The target was a fungal cofilin.

Target sequence: MKTIVVEKSGSEADYSVFEQLLPEQEPRYAVYDFEYDSGEGKRKKICFYSWSPDDAPTRAKMVYASSKSDFRNSLGGSIHAEIQGTDRAEIDYDTVLAKVSKGTAGR

Starting nanobody, numbered sequentially along the chain: QVQLVESGGGLVQPGGSLRLSCAASGSSIRNKPMGWYRQAPGKQRELVAHIFGNDLTNYADSVKGRFTISRDNAKNTVYLQMNSLKPEDTAVYYCNEAKAYIFDGPRPVGALPGSWGQGTQVTVSS

Co-folded model of the target and the binder:
């Protein structure tokens, strides 16, 4: 127990709070200001999430899919990355970290 | 690492107006999600308004139509124009760079605040 608590970083713990706000049976859009280490210092990228969990009602998921582009565009040019999630694995910290860090060419 | 400094608070009569400023330093707030919160004595801090990018704004029901959030990226500053002030608007007002927002369709239903400034007191009384 003790070792597991020490191994979580502040950034990963903060991200876990965000993940818990996404419901298991309802779609959501979300924005998260994701912090990561690029190897040349800390970087922040604003990530847009389209959360469409498998257990959500089909009609709700269809409405979210058809509305996504318009809503994302209404957020303007602040979005640096887009994350599509249908289960927790697709939005977990390590998965999003890999996507964000690869898309920046190490910057 | 952003440092936020709120100003523009003061004492005003009911029906009056104030403009709050949130000057940021140490980092750019360009296109970052920013918000104003307030905390009345004995109450929890609550979201008042937020601005995402340059155009997407949202307001608490209690202030909608009376308050306007805006930003000036050249000055690295966020504003809250407060009109038609009421005694129930009395609170310390805080600026915040948000960590996350969650939306049900286009409507924000959750937010995770980030770093806080020191706040500026607004008092509305006769």
């Amino acid at each position: 127990m003790k070792t597991i608590v020490v191994e979580k970083s502040g950034s990963e713990a903060d991200y876990s709070v965000f993940e818990q706000l996404l419901p298991e049976q309802e779609p959501r859009y979300a924005v998260y200001d994701f912090e990561y280490d690029s190897g040349e210092g800390k970087r922040k990228k604003i990530c847009f999430y389209s959360w469409s969990p498998d257990d959500a009602p089909t009609r709700a998921k269809m409405v979210y899919a058809s509305s996504k582009s318009d809503f994302r565009n209404s957020l303007g040019g602040s979005i640096h990355a887009e994350i599509q999630g249908t289960d927790r694995a697709e939005i977990d910290y390590d998965t999003v970290l890999a996507k964000v860090s690869k898309g920046t060419a190490g910057r | 690492q952003v440092q936020l400094v709120e100003s523009g608070g003061g004492l005003v009569q009911p029906g009056g107006s104030l403009r709050l400023s949130c000057a940021a330093s140490g980092s750019s707030i360009r296109n970052k999600p920013m918000g104003w919160y307030r905390q009345a004595p004995g109450k929890q801090r609550e979201l008042v308004a937020h601005i995402f990018g340059n155009d997407l704004t949202n307001y608490a029901d209690s202030v909608k139509g009376r308050f306007t959030i805006s930003r000036d990226n050249a000055k690295n500053t966020v504003y809250l124009q407060m009109n038609s002030l009421k005694p129930e608007d009395t609170a310390v007002y805080y600026c915040n760079e948000a960590k996350a927002y969650i939306f049900d369709g286009p409507r924000p239903v959750g937010a995770l605040p980030g770093s806080w400034g020191q706040g500026t007191q607004v008092t509305v009384s006769s």

All structures and outcomes were computed rather than measured, with each effect inferred by comparing predicted interfaces.

With arginine in place of Lys32 in CDR1, the binder in round 1 was predicted to bind about as before. Both side chains formed a salt bridge with the target's Asp33, so either positive group appeared adequate. The starting design remained the running best.

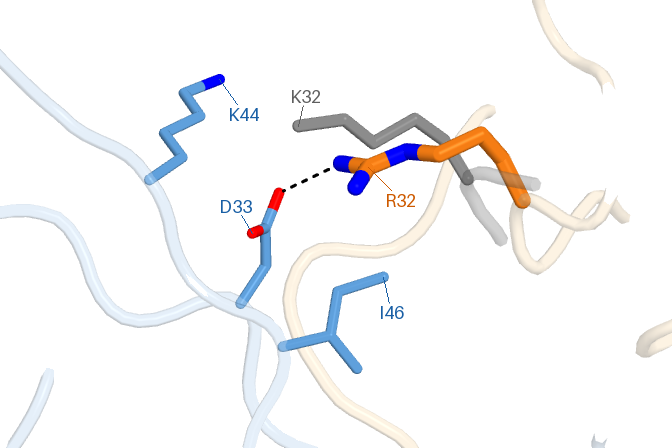
Arginine in place of Lys32 near target Asp33, Lys44 and Ile46, with the old side chain gray, the new one orange and target residues blue. The close-ups each come from a single predicted structure, whose polar contacts are dashed; the text counts only contacts that most of the models share.

Per the model, tyrosine in place of Phe52 in CDR2 probably left recognition intact in round 2. Phenylalanine had rested against the target's hydrophobic Val31, Leu75 and Ile79. Tyrosine kept Val31 and Leu75 but lost Ile79, while the binder's Lys32 gained contact with target Ile46. The added hydroxyl brought no evident benefit and was not retained.

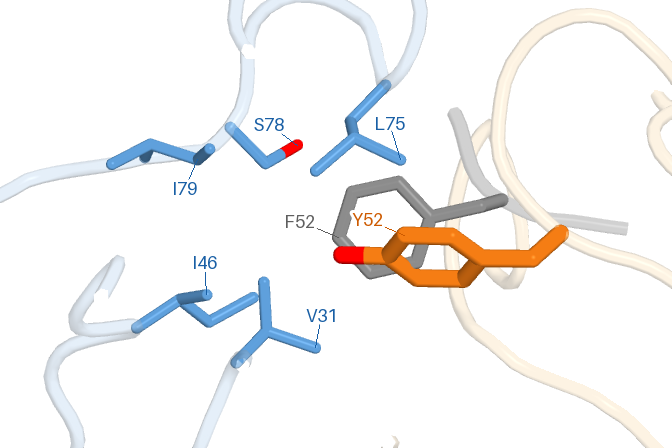
Tyrosine in place of Phe52, with target Val31, Leu75 and Ile79.

Carrying phenylalanine in place of Ile102 in CDR3, the round 3 binder formed a predicted interaction that matched that of the running best. The ring preserved contact with the target's Phe18, Leu21 and Leu22 and exchanged Arg28 for Ala30. This nonpolar patch seemed to accept either hydrophobic shape, and isoleucine stayed.

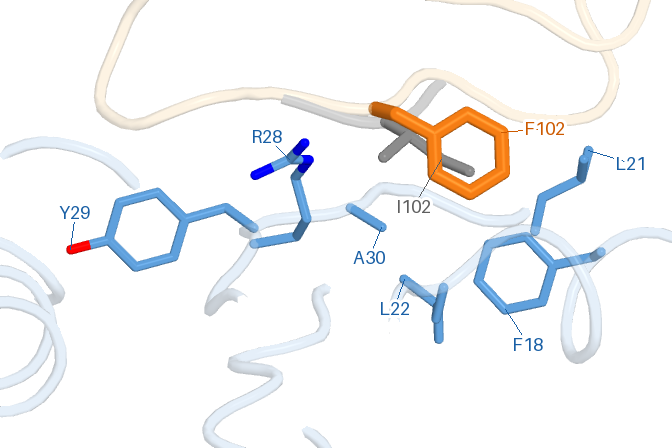
Phenylalanine in place of Ile102, with target Phe18, Leu21, Leu22, Arg28 and Ala30.

For lysine in place of Asp104 in CDR3, the prediction in round 4 was essentially flat. Aspartate had lain against the target's Arg28 and hydrogen-bonded to its Tyr64; lysine kept only the Arg28 contact. The binder's Phe52 also lost target Val31 and Ile79. Neither the acidic charge nor its hydrogen bond appeared essential, but the change was not adopted.

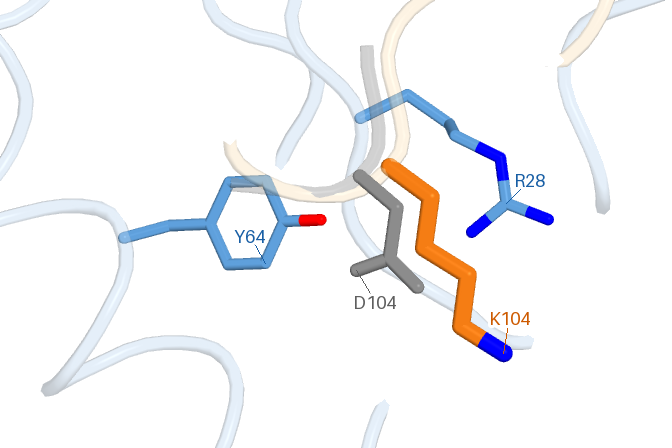
Lysine in place of Asp104, with target Arg28 and Tyr64.

With leucine in place of Pro33 in CDR1, the round 5 binder was expected to bind much as before. Proline had only grazed the target's Ile46, whereas leucine settled against its Val31. The binder's Glu97 gained a salt bridge to target Lys44, and Phe52 lost target Ile79. These differences may have offset one another, and proline was kept.

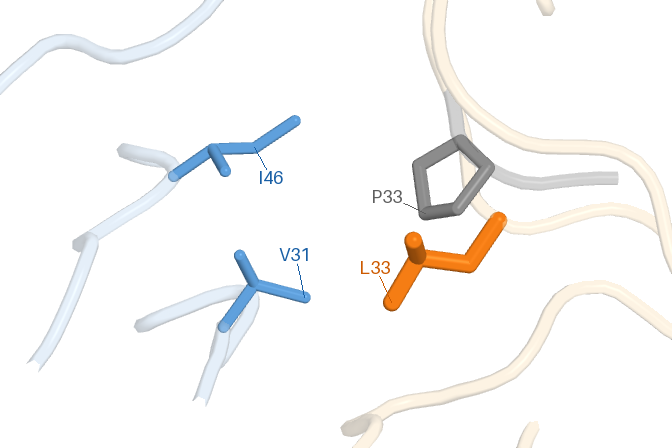
Leucine in place of Pro33, with target Val31 and Ile46.

Round 6 combined arginine in place of Leu56 in CDR2 with asparagine in place of Phe103 in CDR3, which, per the model, probably impaired recognition. Arg56 gave up leucine's contact with target Leu75. Asn103 kept the backbone hydrogen bond to target Tyr29 and the contact with Phe71, but no longer packed against Tyr29. The binder moved, and its Phe52 left the target's Val31, Leu75 and Ile79. Lost hydrophobic packing was a plausible cause, though neither change was tested alone. Both were discarded.

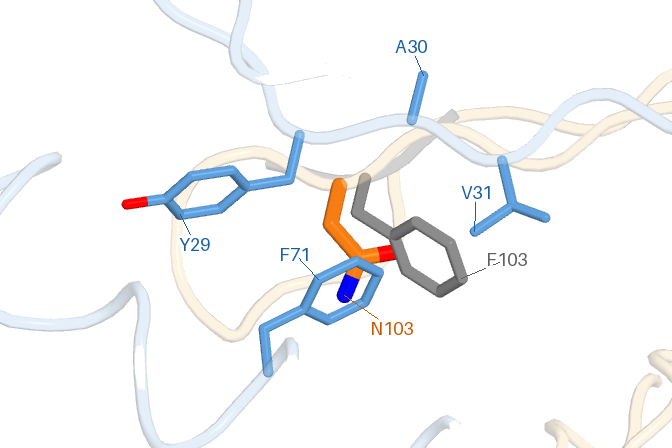
Asparagine in place of Phe103, with target Tyr29 and Phe71.

Carrying aspartate in place of Leu112 in CDR3, the round 7 binder formed a predicted interaction far weaker than that of the running best. Leucine had covered the target's helical Val17 and Phe18. Aspartate merely brushed these residues, Asp14 and Leu21, and the binder sat differently. A short, negative side chain probably suited neither the nonpolar surface nor the nearby target Asp14, so leucine remained.

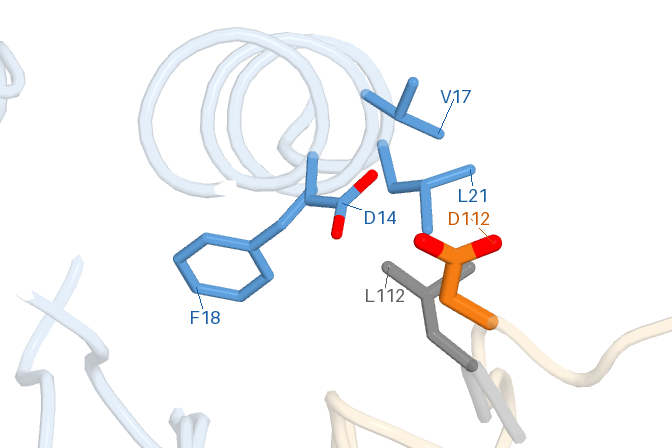
Aspartate in place of Leu112, with target Asp14, Val17, Phe18 and Leu21.

In round 8, the computed call for isoleucine in place of Phe52 was little or no difference in binding. The smaller side chain held the target's Leu75 but lost Val31 and Ile79. Together with the tyrosine result, this suggested that the position needed neither a ring nor all its original contacts. Phenylalanine stayed.

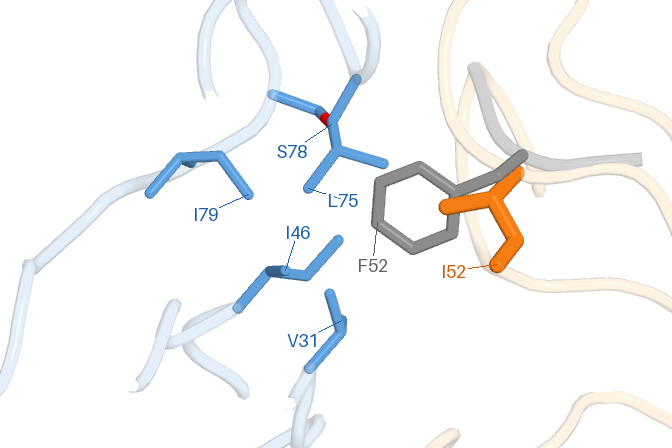
Isoleucine in place of Phe52, with target Val31, Leu75 and Ile79.

With leucine in place of Tyr101 in CDR3, the round 9 binder was predicted to bind more tightly. The backbone hydrogen bond to the target's Val31 persisted, and leucine added packing against the same residue. A compact aliphatic side chain probably fitted this strand better than the phenol ring had. This design became the running best.

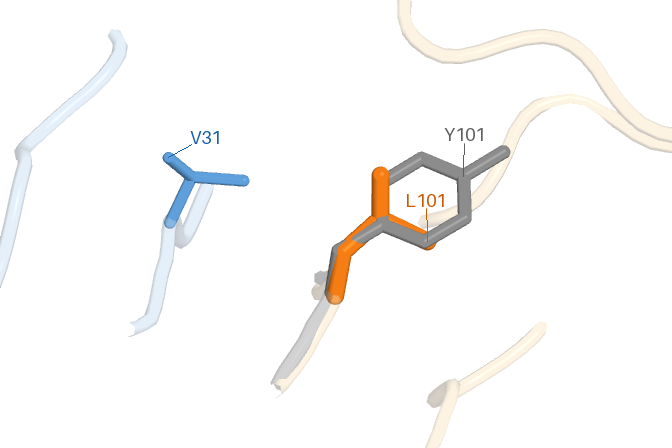
Leucine in place of Tyr101, with target Val31.

Per the model, leucine in place of Pro108 in CDR3 probably enhanced recognition in round 10. Proline had made no lasting contact, and leucine only skimmed the target's Thr3. The binder's Lys99 gained a hydrogen bond to the backbone of target Asp33 and a salt bridge to Glu35, while its Lys32 lost the bridge to Asp33. Leucine's own contact explained little; removing proline may have let the loop settle differently. The change was carried forward alongside Leu101.

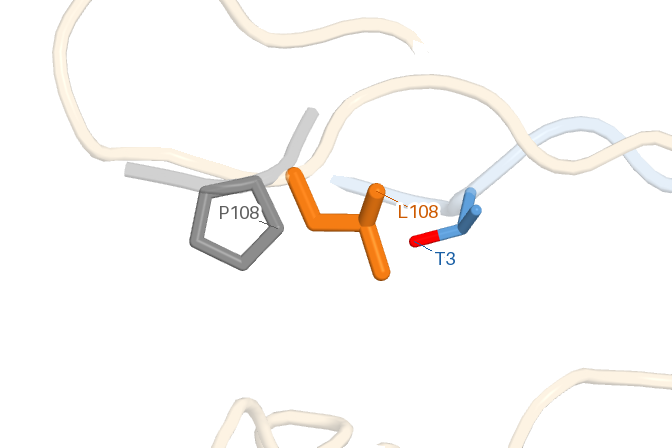
Leucine in place of Pro108, with target Thr3.

Carrying tryptophan in place of Pro113 in CDR3, the round 11 binder formed a modelled interaction much weaker than that of the running best. Proline had nestled against the target's Val5 and Val6, whereas tryptophan found no stable partner. The binder's Lys99 lost both bonds gained in round 10, although it now paired with target Asp14. Proline's compactness or its backbone constraint probably mattered here, and it was retained.

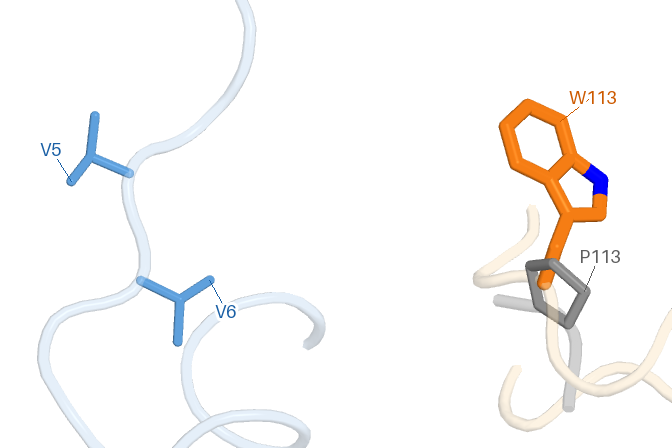
Tryptophan in place of Pro113, with target Val5 and Val6.

For asparagine in place of Gly105 in CDR3, predicted binding in round 12 was flat. The backbone still hydrogen-bonded to the target's Tyr64, and the new side chain reached its Tyr29 and Phe71. A polar amide may have gained little from these aromatic neighbors. Glycine was kept.

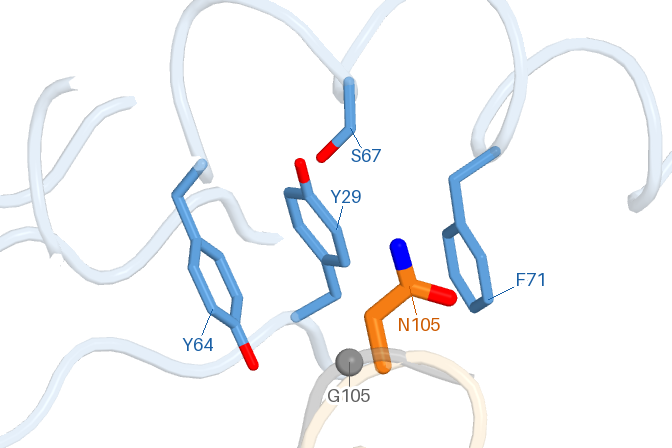
Asparagine in place of Gly105, with target Tyr29, Tyr64 and Phe71.

With isoleucine in place of Leu112, the round 13 binder was expected to bind about as well as the running best. Leucine by then contacted the target's Val6, Asp14 and Val17; isoleucine lay against Val17, Phe18 and Leu21. Set beside the aspartate result, this suggested that hydrophobic character mattered more than exact branching. Leucine stayed.

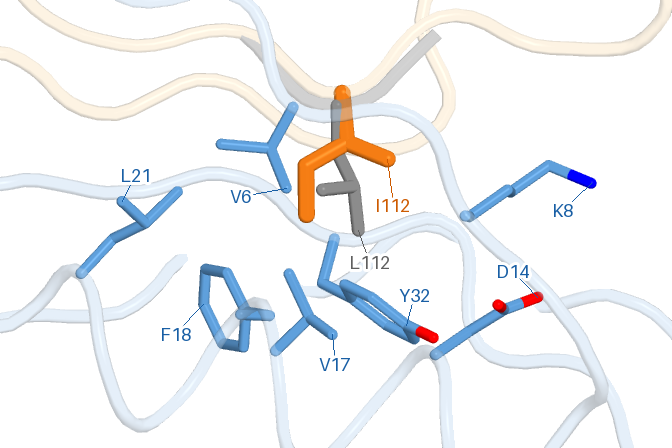
Isoleucine in place of Leu112, with target Val6, Asp14, Val17, Phe18 and Leu21.

Per the model, phenylalanine in place of Gly53 in CDR2 probably weakened recognition in round 14. Glycine had lightly touched the target's Ser74, Leu75 and Gly76. The ring pressed against Leu75, Gly76, Ser78 and Ile79, and the binder's Asn54 gained a hydrogen bond to the backbone of target Ser74. These added contacts did not explain the decline, though the loop may have needed glycine's flexibility. The change was dropped.

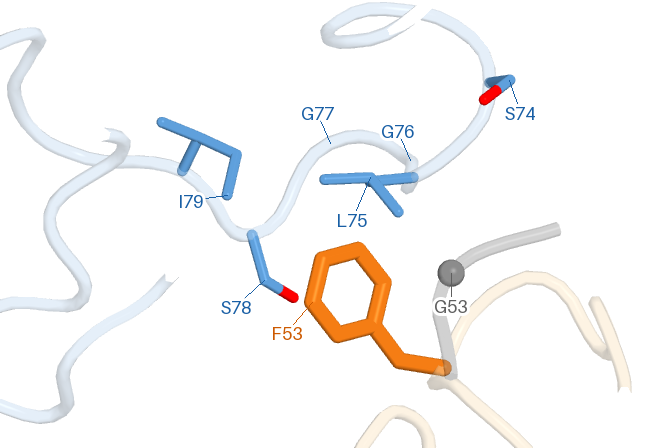
Phenylalanine in place of Gly53, with target Leu75, Gly76, Ser78 and Ile79.

Carrying arginine in place of Lys32 and, in CDR3, alanine in place of Gly110, the round 15 binder formed a predicted interaction stronger than that of the running best. Lysine had only grazed the target's Ile46. Arginine lay against it and restored the salt bridge to target Asp33, despite approaching the positive Lys44. Alanine kept glycine's faint contacts with target Thr3 and Ile4 and added one with Leu21. Arginine alone had been neutral in round 1, but in a different background, so neither change could be credited separately. Both entered the running best.

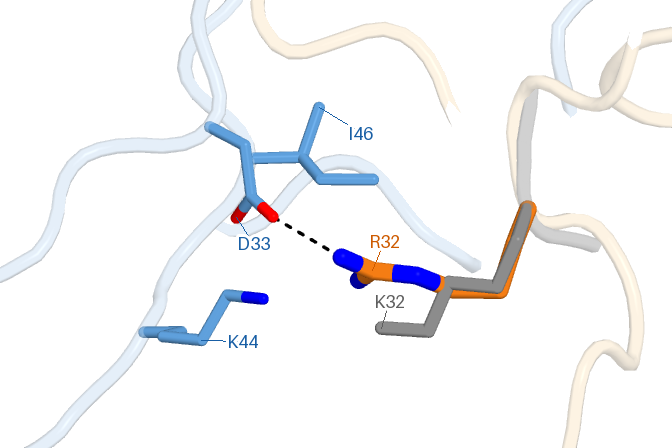
Arginine in place of Lys32, with target Asp33, Lys44 and Ile46.

In round 16, the computed call for glycine in place of Asp104 and aspartate in place of Gly114, both in CDR3, was that binding went down. Gly104 lost the hydrogen bond to target Tyr64 and most contact with Arg28. Asp114 put a negative charge near target Asp14, where glycine had made no persistent contact. The binder shifted, and its framework Tyr37 and Leu47 left the target's Val5 and Thr3. Charge repulsion or a loosened loop could have been responsible, and neither change was kept.

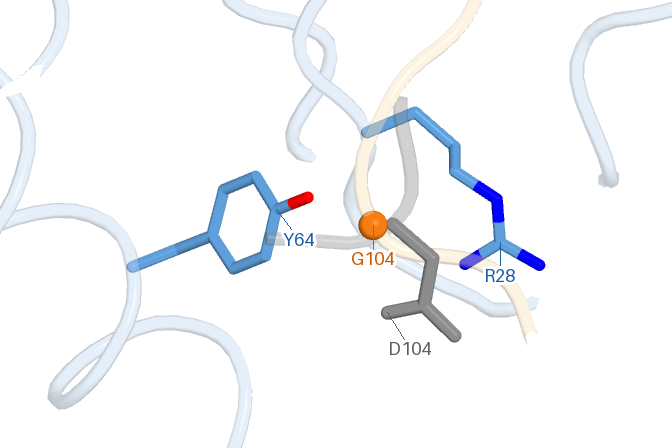
Glycine in place of Asp104, with target Arg28 and Tyr64.

The best design overall came from round 15 and carried Arg32, Leu101, Leu108 and Ala110. Its interface was modelled with confidence, and its predicted binding was far better than that of the starting design.

Final sequence: QVQLVESGGGLVQPGGSLRLSCAASGSSIRNRPMGWYRQAPGKQRELVAHIFGNDLTNYADSVKGRFTISRDNAKNTVYLQMNSLKPEDTAVYYCNEAKALIFDGPRLVAALPGSWGQGTQVTVSS

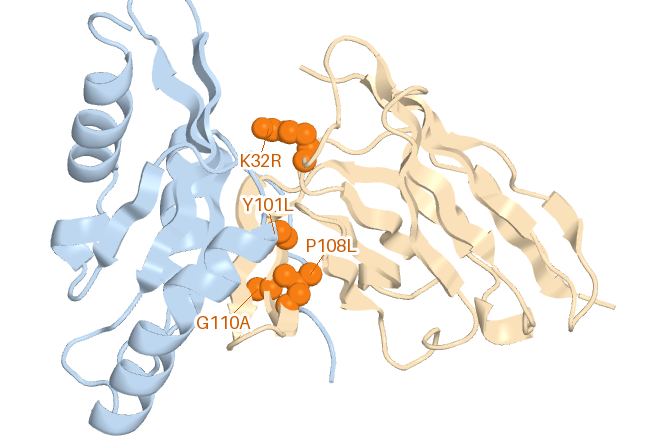
The whole final complex, with the target pale blue, the binder pale orange and side chains that differ from the start as orange spheres.

Overall, the predictions favored a binder whose CDR3 paired with the target's backbone along two stretches: Lys99, Leu101 and Phe103 with target Asp33, Val31 and Tyr29, and Val109 and Ala111 with target Ile4 and Val6. Around this pairing, they favored leucine over tyrosine at binder position 101, a hydrophobic residue at 102 against target Phe18, Leu21 and Leu22, leucine or isoleucine at 112, and proline at 113 against target Val5 and Val6. Leucine was preferred to proline at 108, and arginine at 32, facing target Asp33, helped when paired with alanine at 110. Position 52 accepted aromatic or aliphatic side chains against target Leu75, and position 104 tolerated either charge.

The predictions disfavored aspartate at binder position 112 and bulky rings at 53 and 113. They also disfavored making 56 and 103 polar together, and combining glycine at 104 with an acid at 114 near target Asp14. Added contacts alone did not reliably improve predicted binding.